# Reading a Binder Interface One Edit at a Time

The binder covers two neighboring features of its target: an edge strand, greasy for much of its length but dotted with acids, and a helix that offers a mostly greasy face with one positive charge. A few loop residues fill in the edges. The target is an exonuclease domain-containing protein from the fungus *Rhizophagus*, and the binder is a minibinder of 79 residues.

Target sequence: MSIKEPLVWIDCEMTGLDIKNDHIIEVAVLITDGDLNIIAEGPDFVIHQSKEVMDGMGDWCKKHHGESGLTSAVLDSNITTSEASNQIIEFLKKHIPKSKVAPLAELLTLVL

Starting binder sequence: LSMRMAQRGNNVEIEVRAAEKPTEEDLEEIEDMIRSMLDNGEILSSSELPNDEDILYAREYTVRDSDGDEWTVTVLWEQ

Modelled complex:
């Protein structure tokens, strides 16, 4: 039985909202059916960013990411933005029709 | 900052977790993201949606992509 109306979920943690100057620091992908049953669990990447980038976040981001332990994980990560983006795009292509991948792929390219 | 995007067909929901309601600059940045996400998409209209208990601000956009297809993008700002 084919999947009717799959939902694609992308969760991003970011340094801020400015797509030109802010950076993604974690991205996770999930695909469900219309009843929210998990069809496929995609990757969850913590993406390396420099200490300078992490120190430049606003107060809310510094507090939030510091308390969750994400800041430490980001500084320790060896995963690049390009590596995460490529693997997530390939995951999406495997599980959703190509015509519906483009907006998600573009989002990842712009944010990542 | 935490952002979740959920897509079903031509409907996209973007949830942003933030401490406060968006500023005009925040809205401009999100709208730039929407246009870029839909390959230089054109925002045809938008309207503020009613808030509920956990939503600081909500806005719905009707966007035409470069192929002429219409999308509905809903942005919710949550604490």
């Amino acid at each position: 039985m084919s999947i009717k109306e799959p939902l694609v979920w992308i969760d991003c943690e970011m340094t801020g909202l400015d797509i030109k100057n802010d950076h993604i620091i974690e991205v996770a992908v999930l695909i469900t059916d219309g009843d929210l049953n998990i069809i496929a669990e995609g990757p969850d990447f913590v993406i390396h960013q420099s200490k300078e980038v992490m120190d430049g976040m606003g107060d809310w981001c510094k507090k939030h990411h510091g308390e969750s332990g994400l800041t430490s994980a980001v500084l320790d990560s060896n995963i690049t933005t390009s590596e995460a983006s490529n693997q997530i795009i390939e995951f999406l292509k495997k599980h959703i029709p190509k015509s519906k991948v483009a907006p998600l792929a573009e989002l990842l390219t712009l944010v990542l | 900052l935490s952002m979740r995007m959920a897509q079903r067909g031509n409907n996209v929901e973007i949830e942003v977790r933030a401490a406060e309601k968006p500023t005009e600059e925040d809205l401009e940045e999100i709208e730039d993201m929407i246009r870029s996400m839909l390959d230089n998409g054109e925002i045809l209209s938008s309207s503020e949606l009613p808030n509920d208990e956990d939503i600081l601000y909500a806005r719905e956009y009707t966007v035409r992509d470069s192929d002429g297809d219409e999308w509905t993008v809903t942005v919710l700002w949550e604490q």

The target's strand runs from L7 to M14 and carries the acids D11 and E13. Its helix contributes K100, P103, L104, L107 and L110, and its loops add residues such as E5, L17 and I19. In the starting design, the binder's first strand (S2 to R8) lies along the target's strand, with backbone hydrogen bonds from M3, M5 and Q7 to the target's C12, I10 and V8. The binder's first helix, including M33, S36 and M37, rests on the target's helix. Each step below edits the best design so far, which we call the baseline. The structures, and every rise, fall or tie in binding, are computed estimates, not measurements.

## Step 1: L1R, S2Y and Q7W

With L1R, S2Y and Q7W, the predicted affinity of the binder for the target falls, so the baseline stays as it is. At the start of the binder's strand, L1 touches the target's M14, G16 and L17; R1 keeps only the last two. S2 gives up its hydrogen bond to the target's E13, and Y2 merely rests against that acid. W7 reaches the target's V8, K100 and L104, but it no longer makes Q7's hydrogen bond to the backbone of K100. Perhaps the added bulk doesn't repay the lost polar bonds, though three edits came together.

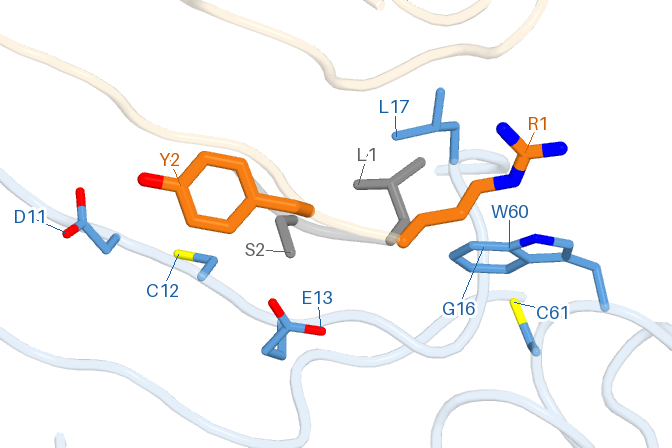
L1R and S2Y on the binder, with the old side chains in gray, the new ones in orange and the target's residues, including E13, G16 and L17, in blue. Each close-up shows one of several predicted models, with close polar atoms joined by dashes; the discussion ignores those that don't recur across predictions.

## Step 2: R8P and M37F

Carrying R8P and M37F, the binder is predicted to attach to the target far less firmly, and neither edit is kept. In the baseline, R8 sits near the end of the binder's first strand against the target's E5 and L7, while M37, on the helix, touches P103 and L107. The variant has no reliable modelled interface, so there are no new contacts to compare. Proline is a poor fit for most strands, which may be part of the trouble, but M37F can't be cleared of blame.

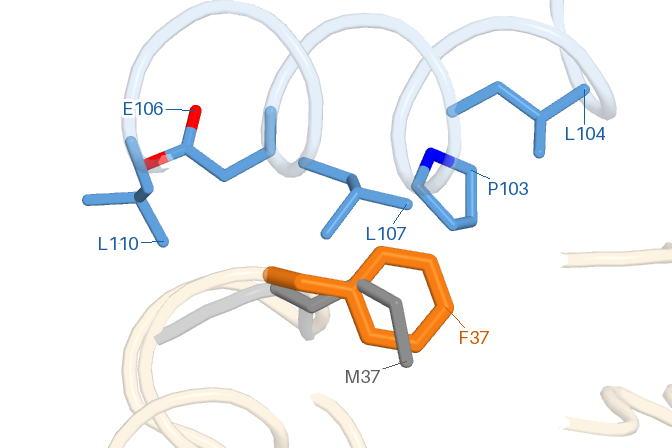
M37F laid onto the earlier design's pose, near the target's P103, L104 and L107.

## Step 3: S2D, R8L and S36N

Here S2D, R8L and S36N are examined together. Binding to the target is predicted to be diminished by them, and the baseline is unchanged. D2 puts a negative charge close to the target's E13, where S2 had made a hydrogen bond; that repulsion is a likely part of the loss. L8 still touches E5 and L7, as R8 did. On the binder's helix, S36 rests on the target's L110, whereas N36 has only a faint contact with E106.

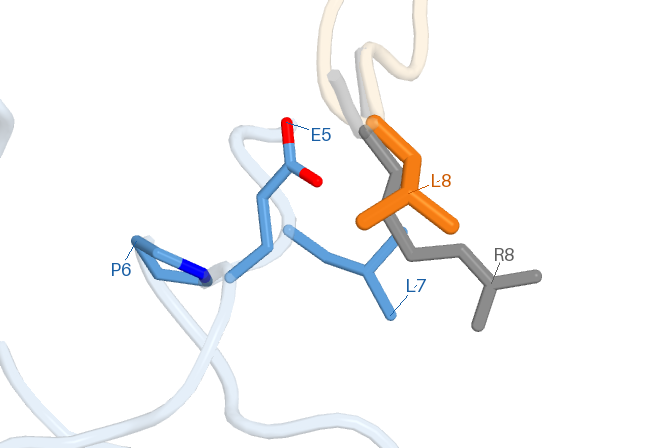
R8L on the binder, near the target's E5, P6 and L7.

## Step 4: A6M and R8K

My guess, following the prediction, is that A6M and R8K leave binding about unchanged, so the baseline carries on without them. A6 lies against the target's W9, and the longer M6 reaches L7 as well. K8 keeps the positive charge of R8 but touches only L7, losing E5. Farther away, the binder's M33 lets go of the target's I19. A modest gain in greasy contact may be offsetting these small losses.

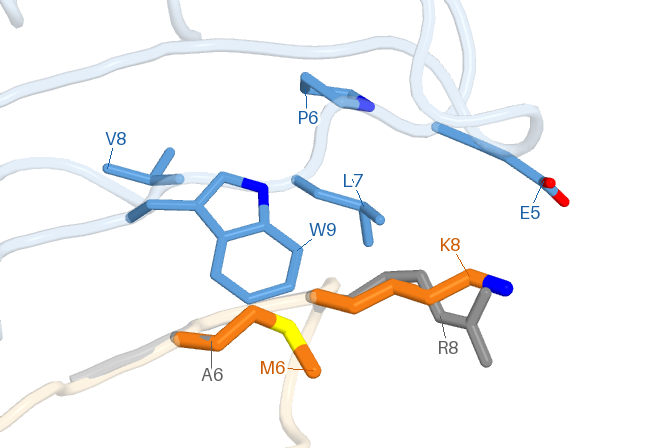
R8K and A6M on the binder, near the target's E5, L7 and W9.

## Step 5: R4K, M5F and G9E

If the binder is given R4K, M5F and G9E, it will likely bind the target no differently, and the baseline stands. R4 touches the target's W9 and forms a salt bridge with D11; K4 still touches D11, but loses W9 and the salt bridge. F5 keeps the backbone bond to I10 and the contact with L107, trading L104 for I10. E9 lands near the target's E5, an unfavorable pairing of like charges. New contacts from the binder's M3 to M14 and I19 may help to balance the account.

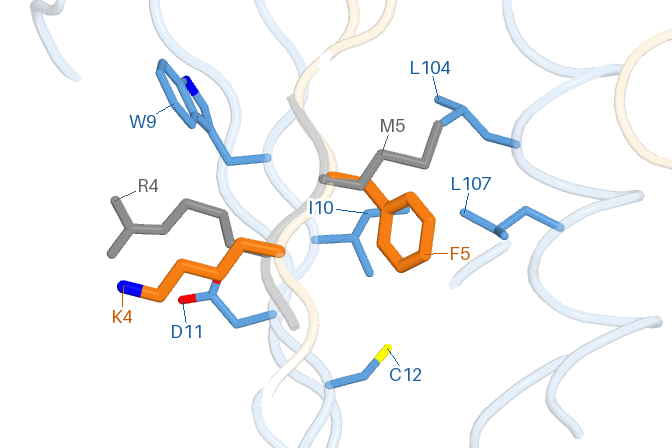
M5F and R4K on the binder, near the target's W9, I10, D11 and L107.

## Step 6: M3D and R4K

For the M3D and R4K variant, we'd expect binding to be weaker than the baseline's, and both edits are dropped. D3 keeps the backbone bond to the target's C12, but its side chain finds no partner. K4 again loses W9 and the salt bridge with D11. Since R4K was also present in the predicted tie of step 5, M3D draws some suspicion: an acid is an awkward guest along a target strand that carries D11 and E13. The companion edits differed, however, so this isn't a clean test.

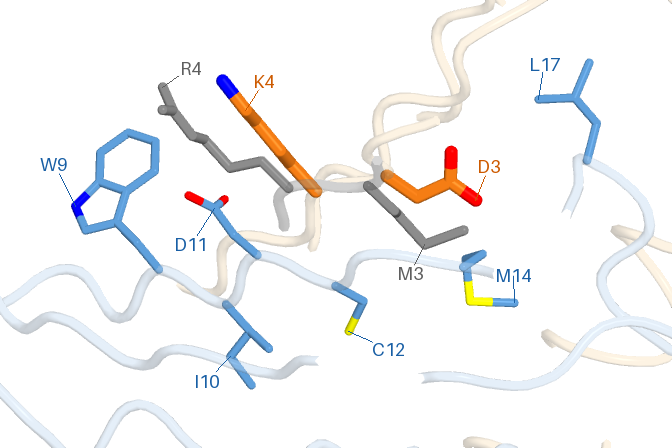
M3D and R4K on the binder, near the target's W9, D11, C12 and M14.

## Step 7: M3R and A6Q

With M3R and A6Q, the predicted affinity of the binder for the target falls, and the baseline keeps M3 and A6. At first sight the new contacts look healthy. R3 holds the backbone bond to the target's C12 and adds contacts with M14 and I19, while Q6 still touches W9. The losses lie next door: S2 drops its hydrogen bond to E13, and Q7 drops its bond to the backbone of K100. Losing those polar bonds may outweigh what R3 gains.

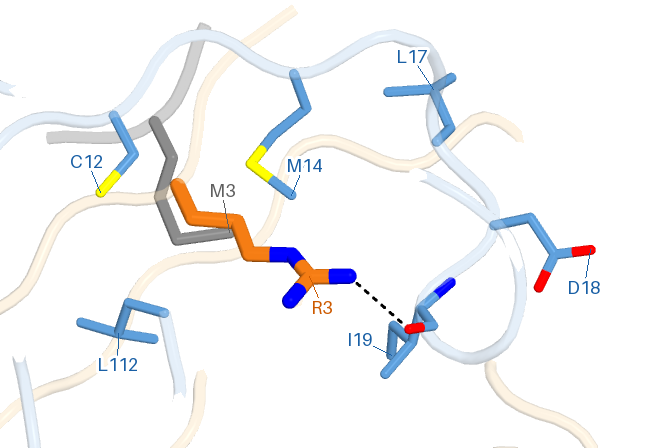
M3R on the binder, near the target's C12, M14 and I19.

## Step 8: G9E and W77L

Carrying G9E and W77L, the binder is predicted to attach to the target with about equal firmness, so the baseline doesn't change. E9, in the loop after the first strand, again sits close to the target's E5, like charge against like. W77, on the binder's last strand, touches L17; the smaller L77 has no steady contact with the target. The binder's V16 picks up L17 instead, and M5 gains I10, while S2 loses its bond to E13. These gains and losses may roughly cancel.

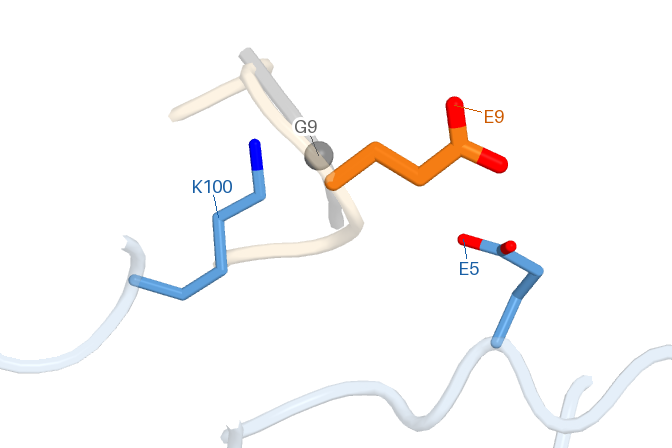
G9E on the binder, near the target's E5 and K100.

## Step 9: R4V, Q7W and R8I

Here R4V, Q7W and R8I are examined. Binding to the target is predicted to be diminished by the set, and the baseline remains in place. V4 still touches the target's W9 and D11, but without a charge it can't form the salt bridge that R4 made with D11. W7 touches K100 and L104, yet loses the hydrogen bond to the backbone of K100. I8 keeps L7 and loses E5. Greasy replacements here probably cost polar partnerships that contact alone doesn't restore.

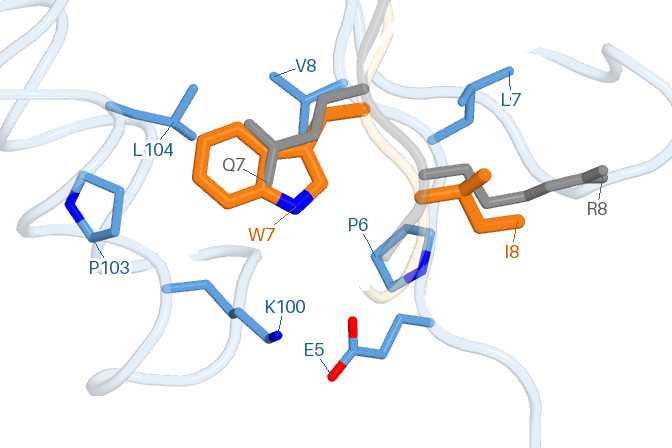
Q7W and R8I on the binder, near the target's E5, L7, K100 and L104.

## Step 10: M5Q and Q7N

My guess, following the prediction, is that M5Q and Q7N weaken binding greatly, and the baseline keeps both original residues. M5 had touched the target's L104 and L107, and Q7 had bonded to the backbone of K100. With the pair in place, the model offers no dependable interface, so the new contacts can't be read. A plausible reason is that Q5 brings a polar side chain to a greasy patch, but N7, shorter than Q7, may matter just as much.

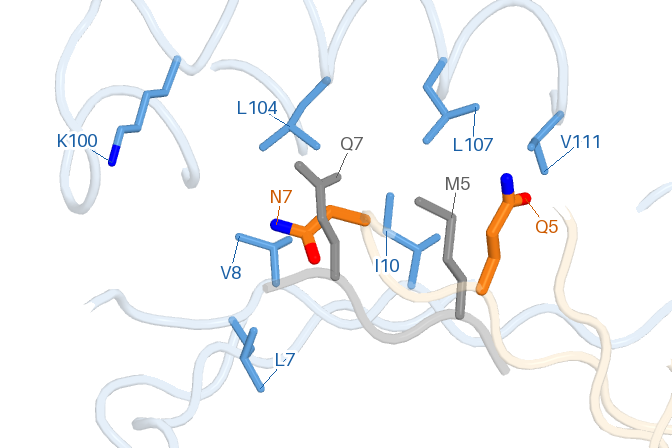
M5Q and Q7N on the binder, near the target's I10, K100, L104 and L107.

## Step 11: L1G, M5A and M33F

If the binder is given L1G, M5A and M33F, it will likely bind the target about as well as before, and the baseline stays put. G1 keeps a backbone bond to the target's M14 but loses the contacts with G16 and L17. A5 keeps its backbone bond to I10 but is too small to hold L104 and L107. On the helix, F33 leaves I19, keeps L107 and adds L110 and V111. That larger aromatic side chain may be compensating for what the strand loses.

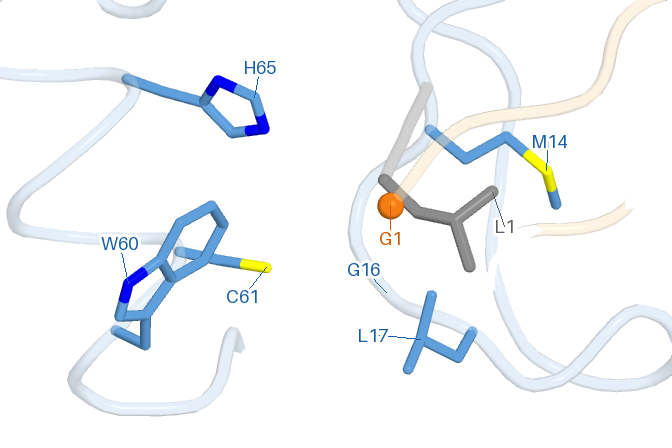
L1G on the binder, near the target's M14, G16, L17 and H65.

## Step 12: M5I and R8Q

For the M5I and R8Q variant, we'd expect binding to be stronger than the baseline's. Both edits are carried forward, and the baseline now has I5 and Q8. I5 keeps the backbone bond to the target's I10 and the contact with L107, though it gives up L104. Q8 still touches E5 and L7, and its side chain adds a hydrogen bond to the backbone of E5. That new bond is a reasonable candidate for the gain, but the two edits were never separated.

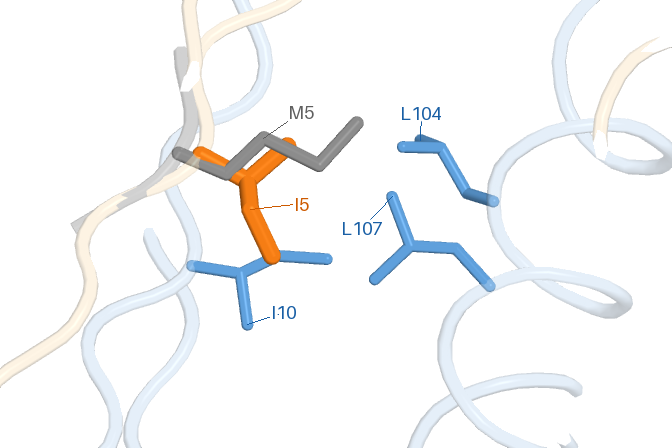
M5I on the binder, near the target's I10, L104 and L107.

## Step 13: V12I, A19D and E24Q

With V12I, A19D and E24Q, the predicted affinity of the binder for the target rises by a large margin. All three edits join the baseline, alongside I5 and Q8. They sit on the binder's second strand, in a loop and on its first helix, and the contacts don't explain so large a change. I12 and D19 have only faint contacts, with the target's P103 and L17, and Q24 has none that is steady. The visible shift is at L1, which moves from M14, G16 and L17 to D11 and C12, with a backbone hydrogen bond to E13. Which edit matters most remains open.

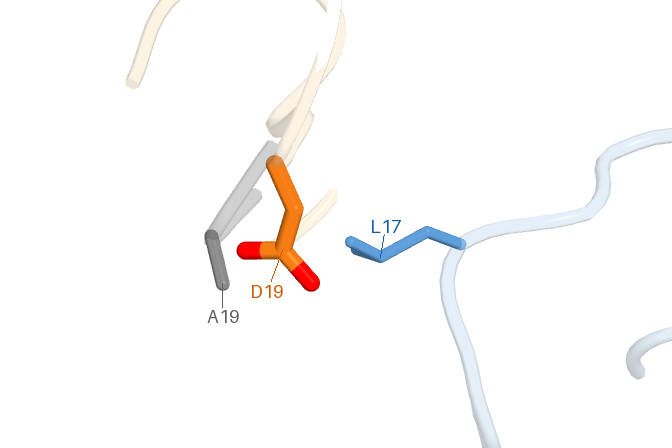
A19D on the binder, near the target's L17.

## Step 14: L1G, M3I and Q7W

Carrying L1G, M3I and Q7W, the binder is predicted to attach to the target far less firmly, and the baseline is kept. G1 loses L1's contacts with the target's D11 and C12. I3 touches M14 in place of C12 and V111. W7 gathers V8, I96, K100 and L104, but once more the bond to the backbone of K100 is gone. S2 also loses its hydrogen bonds to C12 and M14. The lost bonds probably outweigh the tryptophan's wider contact.

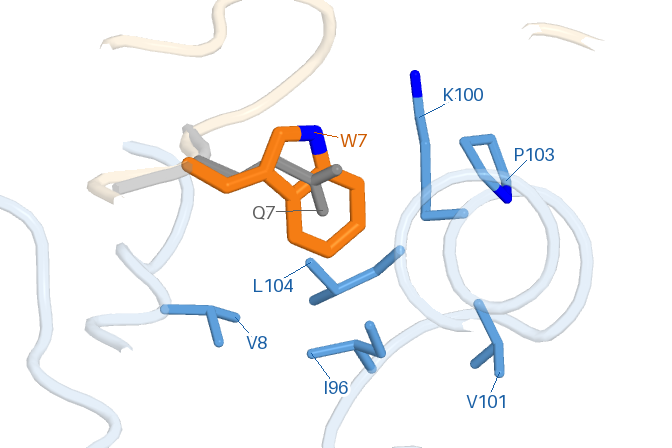
Q7W on the binder, near the target's V8, I96, K100 and L104.

## Step 15: R4I and Q8E

Here R4I and Q8E are examined. Binding to the target is predicted to be greatly diminished by the pair, so R4 and Q8 stay in the baseline. I4 makes only slight contact with the target's W9, I10 and D11, and the salt bridge to D11 is lost. E8 keeps L7 but loses both the contact with E5 and the hydrogen bond to its backbone. Both edits remove favorable polar interactions, and E8 also brings a negative charge toward an acidic neighbor, which likely hurts.

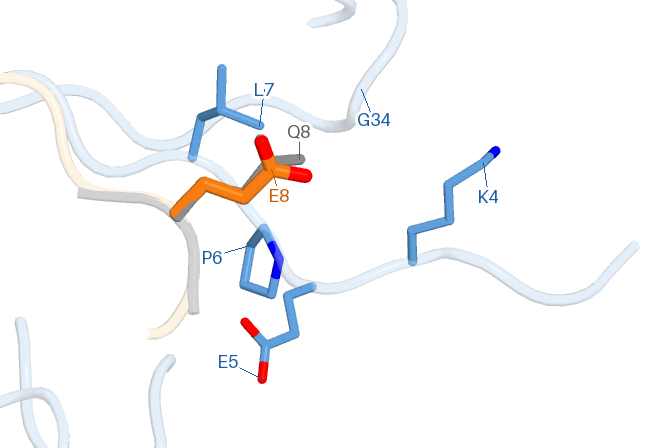
Q8E on the binder, near the target's E5, P6 and L7.

## Step 16: S2L and I5M

My guess, following the prediction, is that S2L and I5M weaken binding greatly, and the baseline holds on to S2 and I5. L2 gains greasy contacts with the target's G16, L17 and W60, but can't make S2's side-chain hydrogen bond to the backbone of M14. M5, the residue the starting design had, regains L104 and keeps I10 and L107. More contact at both positions thus comes with a worse prediction; the lost bond at position 2 may be part of the reason.

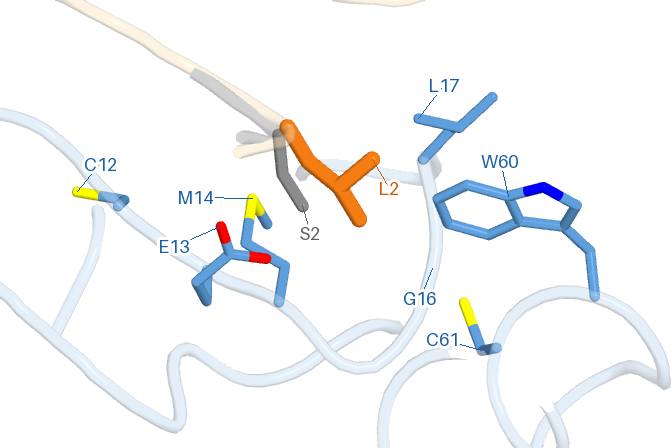
S2L on the binder, near the target's M14, G16, L17 and W60.

## Step 17: I5L and Q7M

If the binder is given I5L and Q7M, it will likely bind the target worse, and neither edit enters the baseline. L5 keeps the backbone bond to the target's I10 and the contact with L107, but its side chain no longer touches I10. M7 still touches K100 and L104, so what it loses is specific: the hydrogen bond to the backbone of K100, which its side chain isn't suited to replace. L1 also shifts away from D11 and C12, back toward M14 and L17.

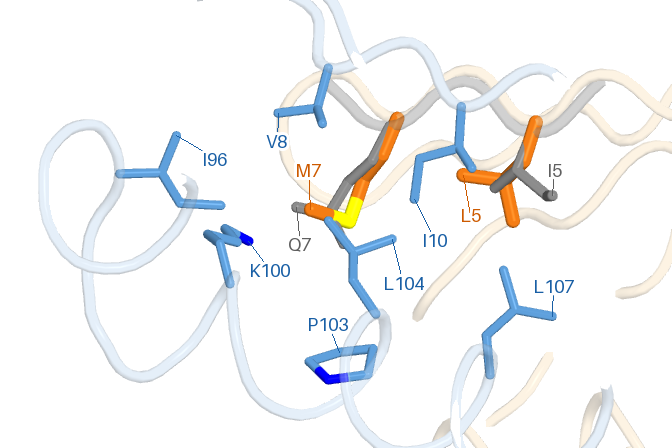
Q7M and I5L on the binder, near the target's I10, K100, L104 and L107.

## Step 18: M3W, R4I and Q7E

For the M3W, R4I and Q7E variant, we'd expect binding to be far weaker than the baseline's, so the baseline stays unchanged. W3 trades the target's C12 and V111 for M14 and I19. I4 again loses the salt bridge with D11. E7 touches K100 and L104 but lacks the bond to the backbone of K100, even though its charge is opposite to the lysine's. Losing two polar partnerships at once may explain much of the drop, though W3 could contribute too.

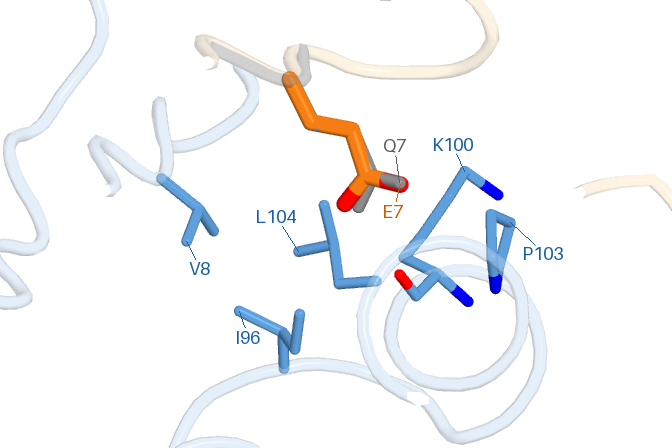
Q7E on the binder, near the target's V8, K100 and L104.

## The final design

The best design overall is the baseline set in step 13. It differs from the start by M5I, R8Q, V12I, A19D and E24Q, and its binding is predicted to be far stronger.

Final binder sequence: LSMRIAQQGNNIEIEVRADEKPTQEDLEEIEDMIRSMLDNGEILSSSELPNDEDILYAREYTVRDSDGDEWTVTVLWEQ

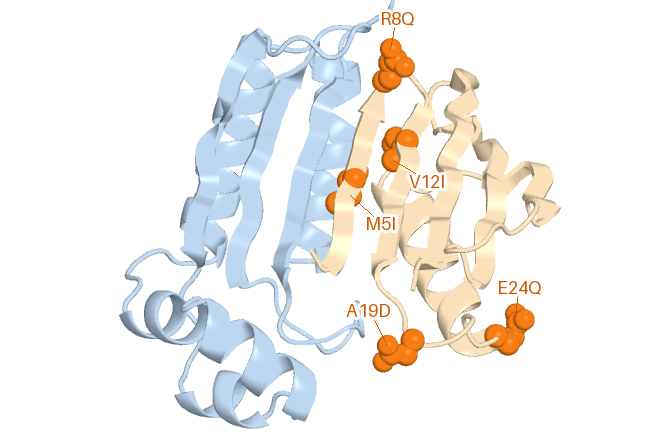
The whole final complex, with the target in pale blue, the binder in pale orange and the side chains that differ from the start as orange spheres.

## What this target wants from a binder

The predictions favor a binder strand that pairs with the target's L7 to M14 strand and keeps a few well-placed polar side chains. Most edits were tested in company, so these lessons are leanings, not proofs.

Position 7 favors glutamine, which can touch L104 and also bond to the backbone of K100. Tryptophan, asparagine, methionine and glutamate all appeared only in sets predicted to be worse. Position 4 favors arginine, facing W9 and D11. Lysine was tolerated in one set but not another, and valine and isoleucine came only with losses.

Position 5 favors a greasy side chain against I10 and L107, with isoleucine in the best design; the one polar replacement, glutamine, came with a severe loss. Position 8 favors glutamine, which bonds to the backbone of E5. Lysine there came with a tie, while leucine, isoleucine, proline and glutamate came with losses. Position 2 favors small, polar serine, since tyrosine, aspartate and leucine all fared worse in their sets. At position 3, no replacement for methionine was predicted to help.

On the binder's helix, M33 and M37 supply greasy contact with the target's helix, and M33F was tolerated in its set. Be wary of adding acids near E5 and E13, although G9E twice came with a tie. Above all, be slow to trade a specific hydrogen bond or salt bridge for sheer bulk. And stay humble about V12I, A19D and E24Q: the largest predicted gain came from edits whose contacts barely account for it.